The target is an anti-sigma factor antagonist from Eubacteriales.

Target sequence: MELKKEQEGNKLIVSVSGRLDTNAAPIMMKELEELLVDPVKEFELDMGACDYVASSGLRAILWAQKKMNGLGGSMVVKNVIGDVMEVFEMTGFADILTFA

Starting binder sequence: NRRKRFRKRMKLMIELMRGLGNEEAVEEFEEVFEKYDKLLEEAEKEGGDEEEIKELIELALEEFLDIMEKFGMDEIMDEVRAERKKASQ

Here is the predicted structure of the unmutated complex.
Amino acid sequence: MELKKEQEGNKLIVSVSGRLDTNAAPIMMKELEELLVDPVKEFELDMGACDYVASSGLRAILWAQKKMNGLGGSMVVKNVIGDVMEVFEMTGFADILTFA
Amino acid sequence: NRRKRFRKRMKLMIELMRGLGNEEAVEEFEEVFEKYDKLLEEAEKEGGDEEEIKELIELALEEFLDIMEKFGMDEIMDEVRAERKKASQ
């Protein structure tokens, strides 16, 4: 799993490549803990190159959404491919996340 | 509506786990589902706004994630998805 980070002003884009599995999810969460701070108000998680998400990945994504709400901002999950979207739909995460 | 989709998805998940014979996981999922389904129903009847409903679902999902991790459900989910793909081909 690789993370690509881009920030311009109050907008942060993080792109996930590969598998957001049990080993990768804590790494992503730790990096996001350092990045999801003021002045970030718009967080985009680009999952277009991500082909797998484990339950620990779902927890990291949910944590990030709650963190952005706490900052008074918002989060969008972008470019989700079919296999990963199935996981979001089966687990109920599709009902509480915003997709683009 | 968001509660109806939540109910549908959770019931399907519970029945899949039951079919795979993980009765301890089923019992824990059912307890969480019944707790939050009641809370969601009450919130809808009292005119709860979209954010309140979403927040309750987020709390439910946190508890479901705890159960999934406890019982190693990632492997089970992978198997279920693989079987569904075979059936659709």

Everything below, the structures as much as the effects on binding, was computed with a structural model; the effects are likely, but nobody has verified them by measurement.

The first design carried E58Y + E62P + R81P. Glu58 and Glu62 sat on the binder's helix 3. Glu58 packed on the target's Leu62 and Ile96 and hydrogen-bonded to its Gln65, while Glu62 packed on Leu62 and formed a salt bridge with Lys66. Arg81, on helix 4, formed salt bridges with the target's Asp83 and Glu86 and packed on Val87 and Met90. When compared with the working design, E58Y + E62P + R81P in the binder was predicted to produce looser binding, so the working design stayed as it was. Tyr58 reached more of the target than Glu58 had, adding Lys66 and Asn69, but Pro62 lost the salt bridge and Pro81 had no steady contact. Proline fits poorly inside a helix, which may be why the design suffered, although the three mutations were not separated.

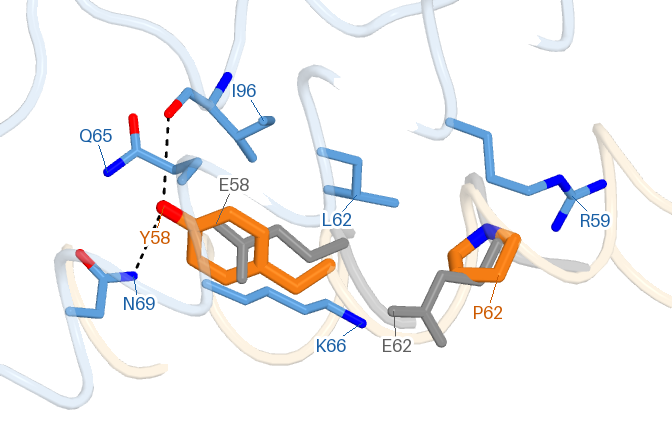
Close-up of E58Y and E62P beside the target's Arg59, Leu62, Gln65, Lys66, Asn69 and Ile96, with the old side chains in gray, the new ones in orange and the target's residues in blue. The close-ups each come from a single predicted structure, whose polar contacts are dashed; only those that persist from model to model count as bonds in the text.

The second design was L61W + D74H. Leu61, on helix 3, packed on the target's Gly92, Phe93 and Ile96. Asp74, at helix 4, packed on Ala54 and Ser55 and hydrogen-bonded to both the side chain and the backbone of Ser55. Logged against the working design, L61W + D74H came out far worse in the prediction, and neither mutation was kept. The model could not place this variant with confidence, so its contacts cannot be read. Tryptophan is much larger than leucine, and a poor fit at position 61 is one plausible cause; the loss of aspartate's negative charge at 74 is another.

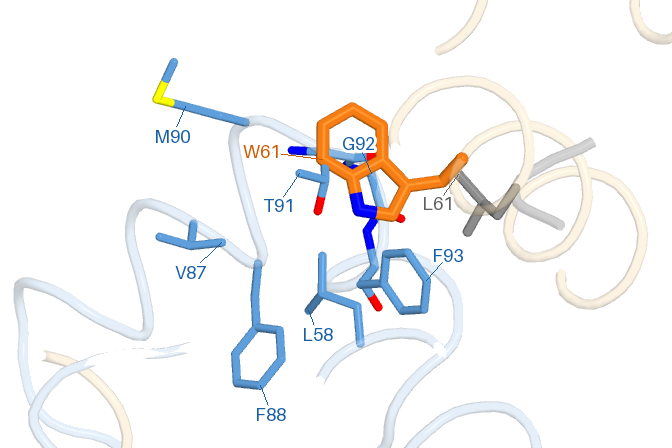
Close-up of L61W, with the variant laid onto the earlier design's pose, near the target's Leu58, Val87, Phe88, Met90, Thr91, Gly92 and Phe93.

Next came R2L + E69D + R81L. Arg2, on helix 1, hydrogen-bonded to the backbone of the target's Asp95. Glu69, on helix 3, formed a salt bridge with Arg59, and Arg81 made the contacts with Asp83, Glu86, Val87 and Met90 described above. The predicted affinity class for R2L + E69D + R81L was unaltered, and the working design was left unchanged. Leu2 packed on Asp95, Asp69 kept the salt bridge with Arg59, and Leu81 packed only on Glu86. Aspartate carries the same charge as glutamate, which probably explains why position 69 took the change quietly. More surprisingly, the salt bridges of Arg81 seemed dispensable in this combination.

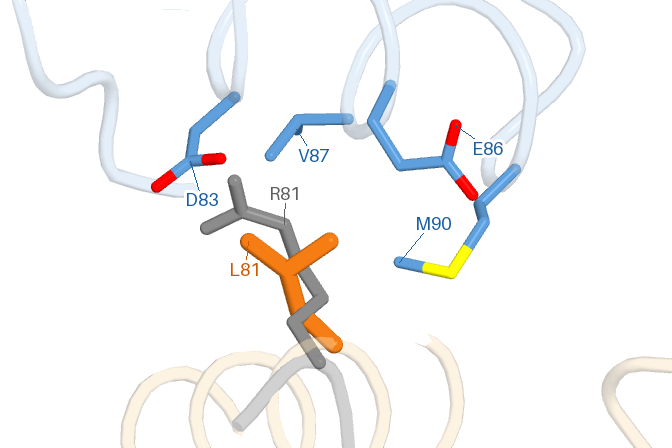
Close-up of R81L facing the target's Asp83, Glu86, Val87 and Met90.

The following design combined R5M + M13Q + E62Q + E69A. Arg5, on helix 1, formed a salt bridge with the target's Asp95, and Met13, further along that helix, packed on Met90. Glu62 and Glu69 held their salt bridges with Lys66 and Arg59. Here is the call for R5M + M13Q + E62Q + E69A: predicted binding was down, and the working design stood. Gln62 still packed on Leu62 but lost the salt bridge, while Met5, Gln13 and Ala69 only grazed their old partners. Three charged side chains facing oppositely charged target residues had become neutral, a likely reason for the loss.

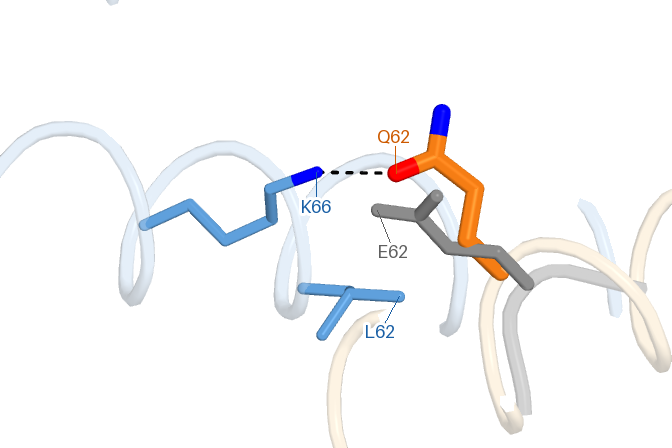
Close-up of E62Q with the target's Leu62 and Lys66.

M13L + K54R + E58M + M68Y was tried next. Met13 packed on the target's Met90. Lys54, on helix 3, packed on Ile96, Glu58 touched Leu62, Gln65 and Ile96, and Met68, near the end of helix 3, packed on Ser55. When compared with the working design, M13L + K54R + E58M + M68Y in the binder was predicted to produce tighter binding, and all four mutations were carried forward. Arg54 kept its packing and added hydrogen bonds to Gln65 and to the backbone of Ile96. Met58 packed on Leu62, Gln65, Lys66 and Ile96, Tyr68 stayed on Ser55, and Leu13 only brushed Met90. The binder's Phe6, itself unchanged, now packed on Gly92 and Asp95. A nonpolar side chain at 58 probably suits Leu62 and Ile96 better than a charged one, but no single mutation can claim the gain.

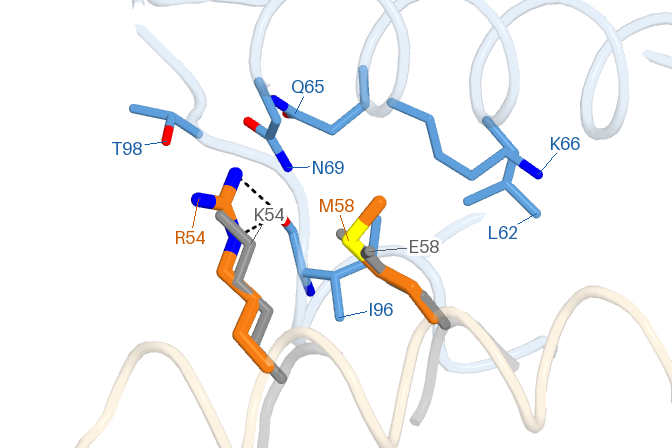
Close-up of E58M and K54R beside the target's Leu62, Gln65, Lys66, Asn69, Ile96 and Thr98.

From this new working design came F29L + V80A. Phe29, on helix 2, had no steady contact with the target, and Val80, on helix 4, packed on Met90. Logged against the working design, F29L + V80A was predicted to be equivalent, and it was not adopted. Leu29 remained out of contact, and the smaller Ala80 lost its hold on Met90. Other binder residues also pack on that methionine, which may be why the loss cost so little.

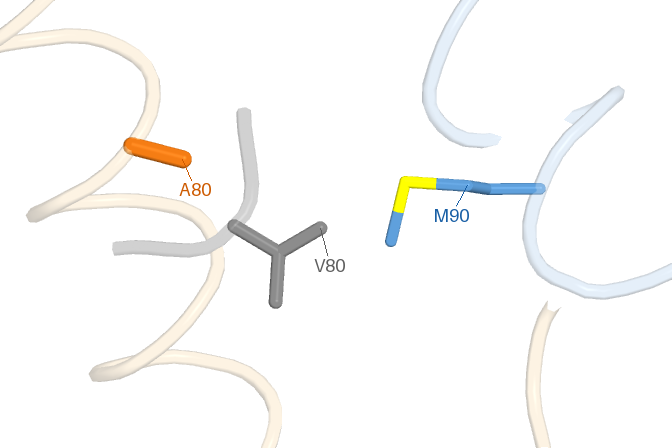
Close-up of V80A at the target's Met90.

Then came L16Q + L65F + K85G. Leu16, on helix 1, just grazed the target's Met90. Leu65, on helix 3, packed on Ser55, Leu58, Arg59 and Phe93, and Lys85, on helix 4, formed a salt bridge with Asp83. The predicted affinity class for L16Q + L65F + K85G was compromised, and the working design was retained. Phe65 kept every contact of the leucine and added Leu62, yet Tyr68 and Asp74 no longer packed on Ser55. Gln16 and Gly85 had no steady contact. Glycine brings no charge to meet Asp83, so position 85 may have contributed, though the bulkier ring at 65 could have too.

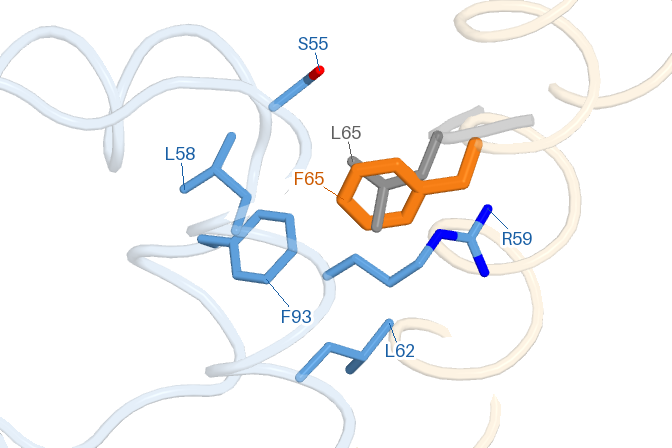
Close-up of L65F among the target's Ser55, Leu58, Arg59, Leu62 and Phe93.

M10A + E62K + E69L followed. Met10, on helix 1, packed on the target's Thr91, and Glu62 and Glu69 paired with Lys66 and Arg59. Here is the call for M10A + E62K + E69L: predicted binding was far down, and nothing was carried forward. Ala10 touched nothing steadily, Lys62 only skimmed Leu62, and Leu69 skimmed Ser55, Ser56 and Arg59. Lys62 put a positive charge where the target already has Lys66, and Leu69 had no charge to offer Arg59; this electrostatic mismatch is the likeliest reason.

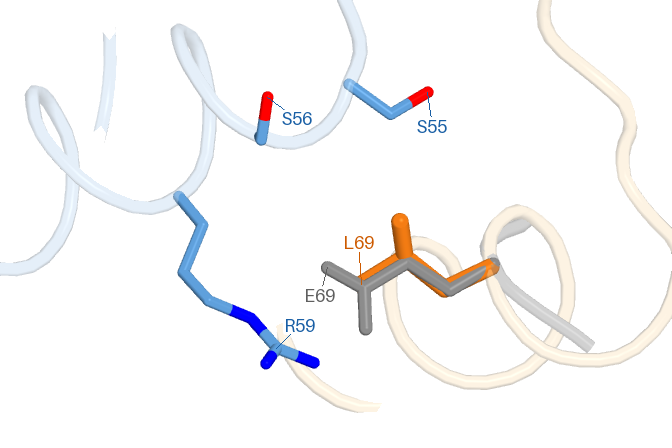
Close-up of E69L near the target's Ser55, Ser56 and Arg59.

The next design held L13N + M58F + D74W + D78N. Leu13 barely met the target's Met90, and Met58 packed on Leu62, Gln65, Lys66 and Ile96. Asp74 held Ser55 through hydrogen bonds, and Asp78, a turn further along helix 4, hydrogen-bonded to Tyr52 and packed on it. When compared with the working design, L13N + M58F + D74W + D78N in the binder was predicted to produce looser binding, and the working design remained in place. Phe58 touched the same four residues as Met58, and Asn13 gained a hydrogen bond to the backbone of Met90. Trp74, however, gave up Ser55 for Tyr52, Val87 and the backbone of Val53, and Asn78 lost Tyr52. The loss of the two aspartates' polar contacts is the more likely cause.

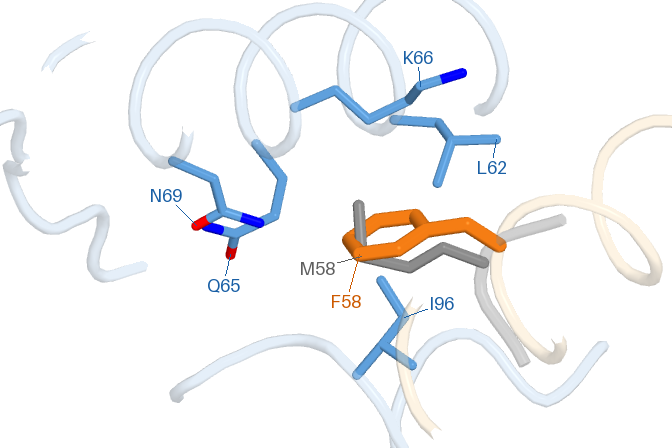
Close-up of M58F over the target's Leu62, Gln65, Lys66, Asn69 and Ile96.

Four mutations came next: F6V + L13M + L65I + V80T. Phe6, on helix 1, packed on the target's Gly92 and Asp95. Leu13 grazed Met90, Val80 packed on it, and Leu65 covered Ser55, Leu58, Arg59 and Phe93. Logged against the working design, F6V + L13M + L65I + V80T was predicted to be far worse, and it was set aside. Val6 hardly met Asp95, and Ile65 lost Ser55, while Met13 and Thr80 both packed on Met90. The shrinkage from phenylalanine to valine at position 6 offers a reasonable explanation, but the design does not isolate it.

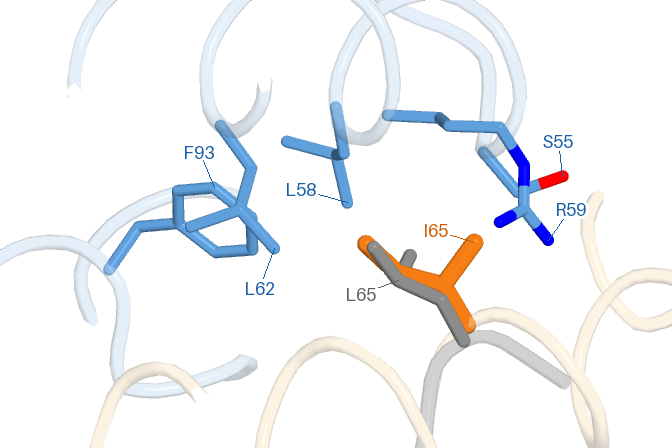
Close-up of L65I with the target's Ser55, Leu58, Arg59, Leu62 and Phe93.

After that came R2K + L13E + L61M. Arg2 hydrogen-bonded to the backbone of the target's Asp95 and packed on that residue, Leu13 brushed Met90, and Leu61 packed on Gly92, Phe93 and Ile96. The predicted affinity class for R2K + L13E + L61M was severely compromised, so the working design did not change. Lys2 kept the hydrogen bond, Met61 kept all three of its partners, and Glu13 still brushed Met90. Phe6 did lose Gly92 and Asp95, but these contacts do not account for so large a drop. A charged glutamate beside a nonpolar methionine may be part of it.

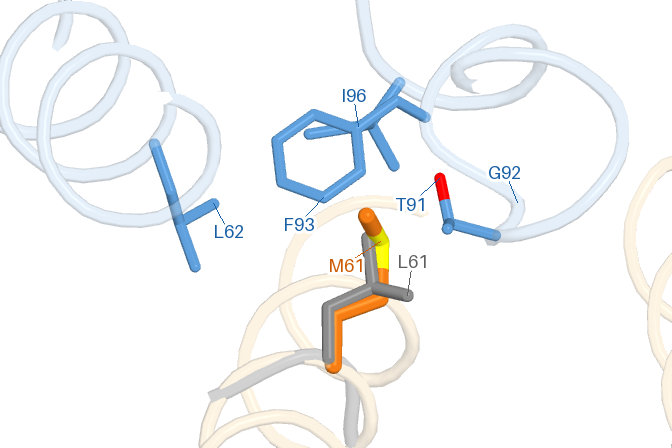
Close-up of L61M beside the target's Leu62, Thr91, Gly92, Phe93 and Ile96.

The next design was L65E + E69D + D74V. Leu65 packed on the target's Ser55, Leu58, Arg59 and Phe93, Glu69 formed its salt bridge with Arg59, and Asp74 hydrogen-bonded to Ser55. Here is the call for L65E + E69D + D74V: predicted binding was down, and the three mutations were dropped. Glu65 still packed on Leu58, Arg59 and Phe93, and Asp69 kept its salt bridge while adding a hydrogen bond to Ser55. Val74 packed on Tyr52 instead. Valine's side chain cannot form hydrogen bonds, so the lost grip on Ser55 is a fair suspect.

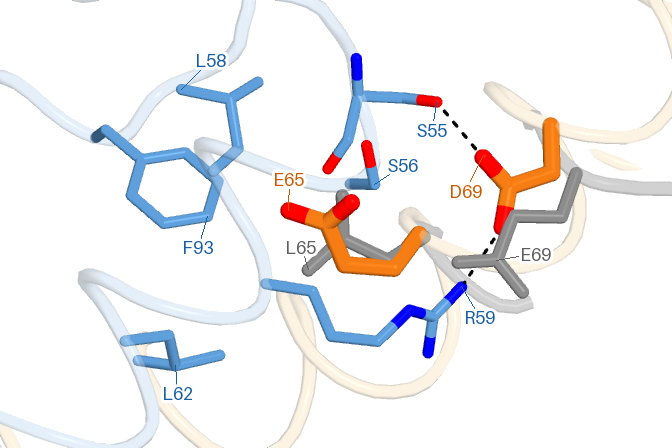
Close-up of L65E and E69D around the target's Ser55, Ser56, Leu58, Arg59, Leu62 and Phe93.

D66Q + V80M was the design after that. Asp66, on helix 3, formed a salt bridge with the target's Arg59, and Val80 packed on Met90. When compared with the working design, D66Q + V80M in the binder was predicted to produce equivalent binding, and the working design was kept. Gln66 merely grazed Arg59, and Met80 merely grazed Met90. Glu69 also pairs with Arg59, which may be why the charge at 66 was not missed.

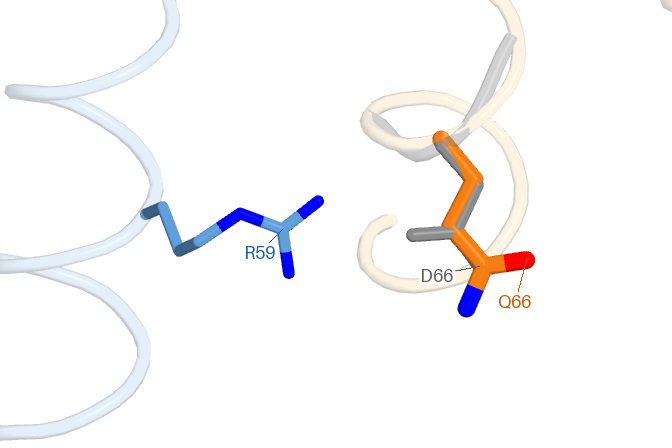
Close-up of D66Q at the target's Arg59.

F6M + E62S followed. Phe6 packed on the target's Gly92 and Asp95, and Glu62 formed a salt bridge with Lys66. Logged against the working design, F6M + E62S was predicted to be worse, and neither mutation was taken up. Met6 scarcely met Asp95, and Ser62 scarcely met Arg59 and Leu62. Serine is small and uncharged, so it probably could not replace what glutamate offered Lys66; the lost ring at position 6 may matter as well.

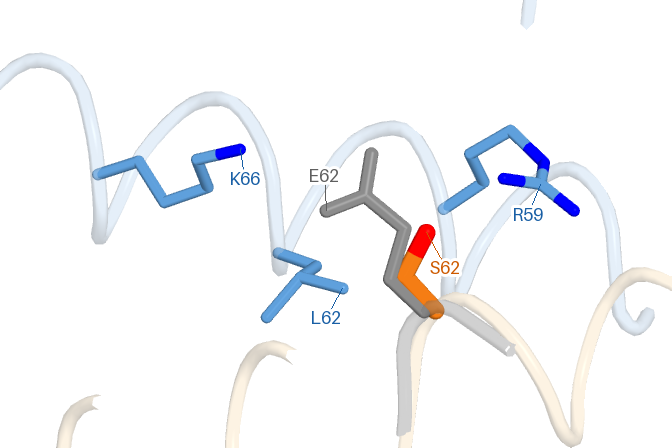
Close-up of E62S with the target's Arg59, Leu62 and Lys66.

Next was L65V + R84Y + K85R. Leu65 had its usual four partners, Arg84, on helix 4, packed on the target's Met90, and Lys85 formed a salt bridge with Asp83. The predicted affinity class for L65V + R84Y + K85R was improved, and all three mutations entered the working design. Val65 kept only Arg59 and Phe93. Tyr84 stayed on Met90 and gained a hydrogen bond to Glu89, and Arg85 packed on Glu86 and formed a salt bridge with it. The new polar and charged contacts with the target's acidic residues probably outweighed the smaller footprint at 65.

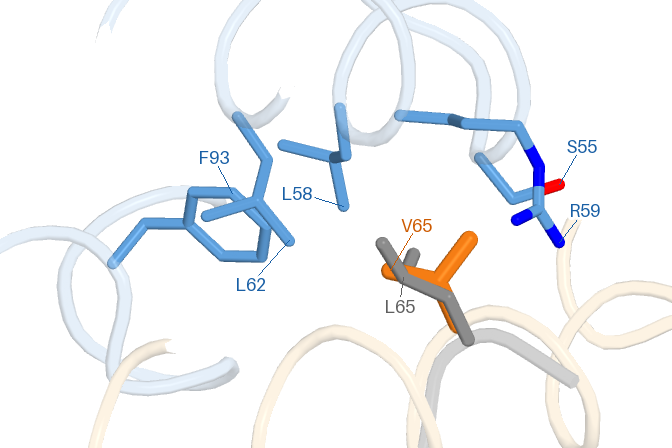
Close-up of L65V facing the target's Ser55, Leu58, Arg59, Leu62 and Phe93.

E15K + M77L was built on that design. Glu15, on helix 1, had no steady contact with the target, and Met77, on helix 4, packed on Met90. Here is the call for E15K + M77L: predicted binding was up, and both mutations were carried forward. Lys15 still touched nothing steadily, and Leu77 packed on Met90 just as the methionine had. Asp78 regained its hydrogen bond and packing with Tyr52, but the contacts at the mutated positions do not explain the gain.

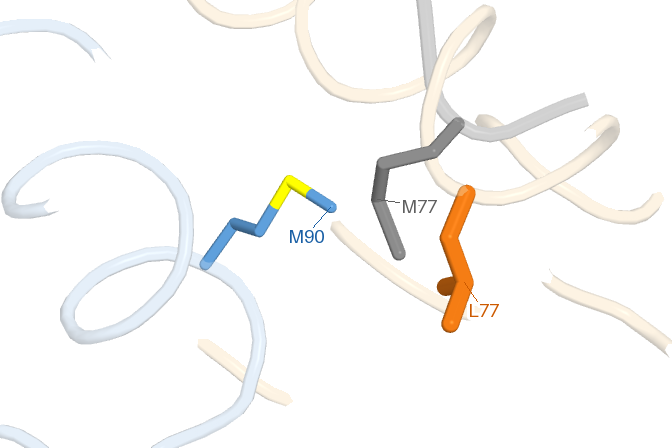
Close-up of M77L at the target's Met90.

Then came R9N + V65D + E69L. Arg9, on helix 1, formed a salt bridge with the target's Asp95, hydrogen-bonded to the backbone of Glu89 and packed on both residues. Val65 packed on Arg59 and Phe93, and Glu69 paired with Arg59. When compared with the working design, R9N + V65D + E69L in the binder was predicted to produce much looser binding, and the working design was untouched. The model gave no trustworthy placement, so the new contacts are unknown. Asn9 and Leu69 both lack the charges that had faced oppositely charged target residues, which would fit the drop.

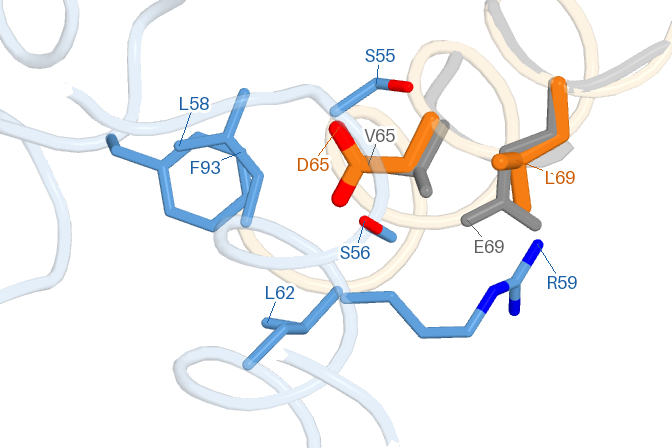
Close-up of V65D and E69L, with the variant laid onto the earlier design's pose, near the target's Ser55, Ser56, Leu58, Arg59, Leu62 and Phe93.

G21A + F71Y + D78E came next. Gly21, in a loop, and Phe71, on helix 3, had no steady contact with the target, while Asp78 hydrogen-bonded to Tyr52 and packed on it. Logged against the working design, G21A + F71Y + D78E was predicted to be better, and it became the new working design. Ala21 and Tyr71 stayed out of contact, and Glu78 kept the packing on Tyr52 but not the hydrogen bond. The contacts leave this improvement unexplained.

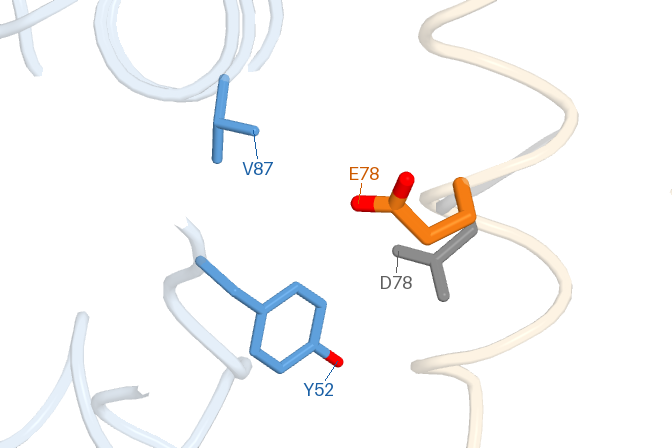
Close-up of D78E beside the target's Tyr52 and Val87.

E51Q + E62W + D66N followed. Glu51, on helix 3, grazed the target's Asn69, Glu62 packed on Leu62 and paired with Lys66, and Asp66 formed a salt bridge with Arg59. The predicted affinity class for E51Q + E62W + D66N was unaltered, and the working design stayed put. Gln51 had no steady contact, Trp62 packed on Arg59, Leu62 and the target's Trp63, and Asn66 hydrogen-bonded to Arg59. The broad aromatic surface of Trp62 may have made up for the lost charge.

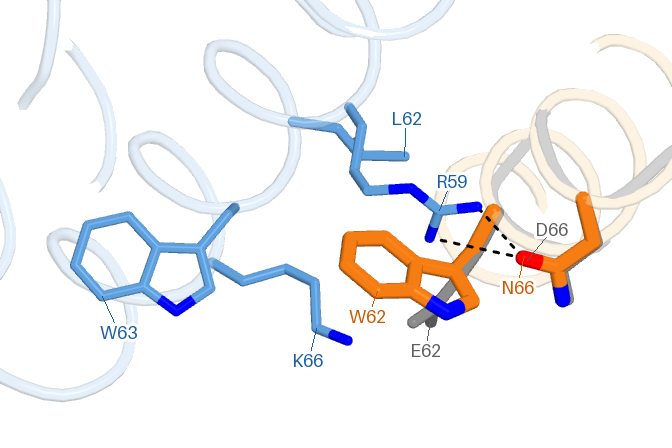
Close-up of E62W and D66N with the target's Arg59, Leu62, Trp63 and Lys66.

No further designs were tried, so the best overall was the one that took in G21A + F71Y + D78E on top of the earlier gains. It was predicted to bind far better than the starting binder.

Final binder sequence: NRRKRFRKRMKLLIKLMRGLANEEAVEEFEEVFEKYDKLLEEAEKEGGDEEEIRELIMLALEEFVDIYEKYGMDEILEEVRAEYRKASQ

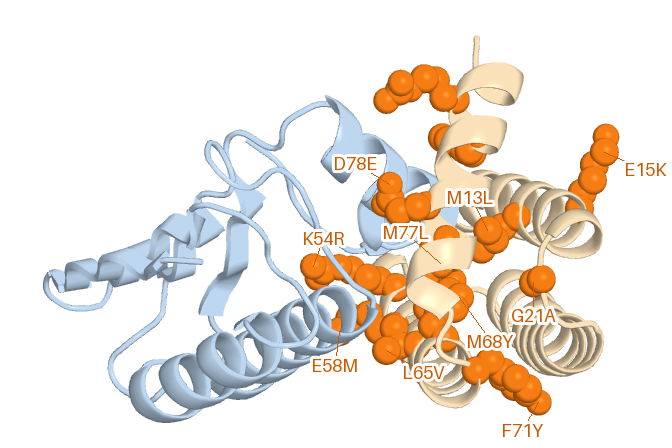
The whole final complex, with the target in pale blue, the binder in pale orange and the side chains that differ from the start shown as orange spheres.

What does this target want from a binder? The predictions favor matching its charges. Near Arg59 and Lys66, they favor acids at binder positions 69 and 62: aspartate could stand in at 69, whereas alanine and leucine appeared only in weakened designs. At 62, proline, glutamine, lysine and serine all did, and only tryptophan came out level. The acid at 66 looks optional. Near the target's Asp83, Glu86, Glu89 and Asp95, the predictions favor arginine at 5, 9 and 85 and tyrosine at 84. Arg81 is less certain, since leucine was tolerated there in one combination.

Nonpolar side chains carry the rest. Leucine at 61 and phenylalanine at 6 cover the region around Gly92, and every replacement tried at either position came in a weakened design. Methionine at 58, with arginine at 54, suits the Leu62, Gln65 and Ile96 surface, and leucine at 77 suits Met90. Valine at 65 came with a gain, while phenylalanine, isoleucine and both acids there came with losses. Aspartate at 74 appears valuable for holding Ser55, and an acid at 78 sits well by Tyr52.

The things to avoid are proline within the helices, a positive charge beside Lys66, and the loss of several charged partners at once. Most mutations were tested in groups, so these preferences belong more securely to the combinations than to any one residue.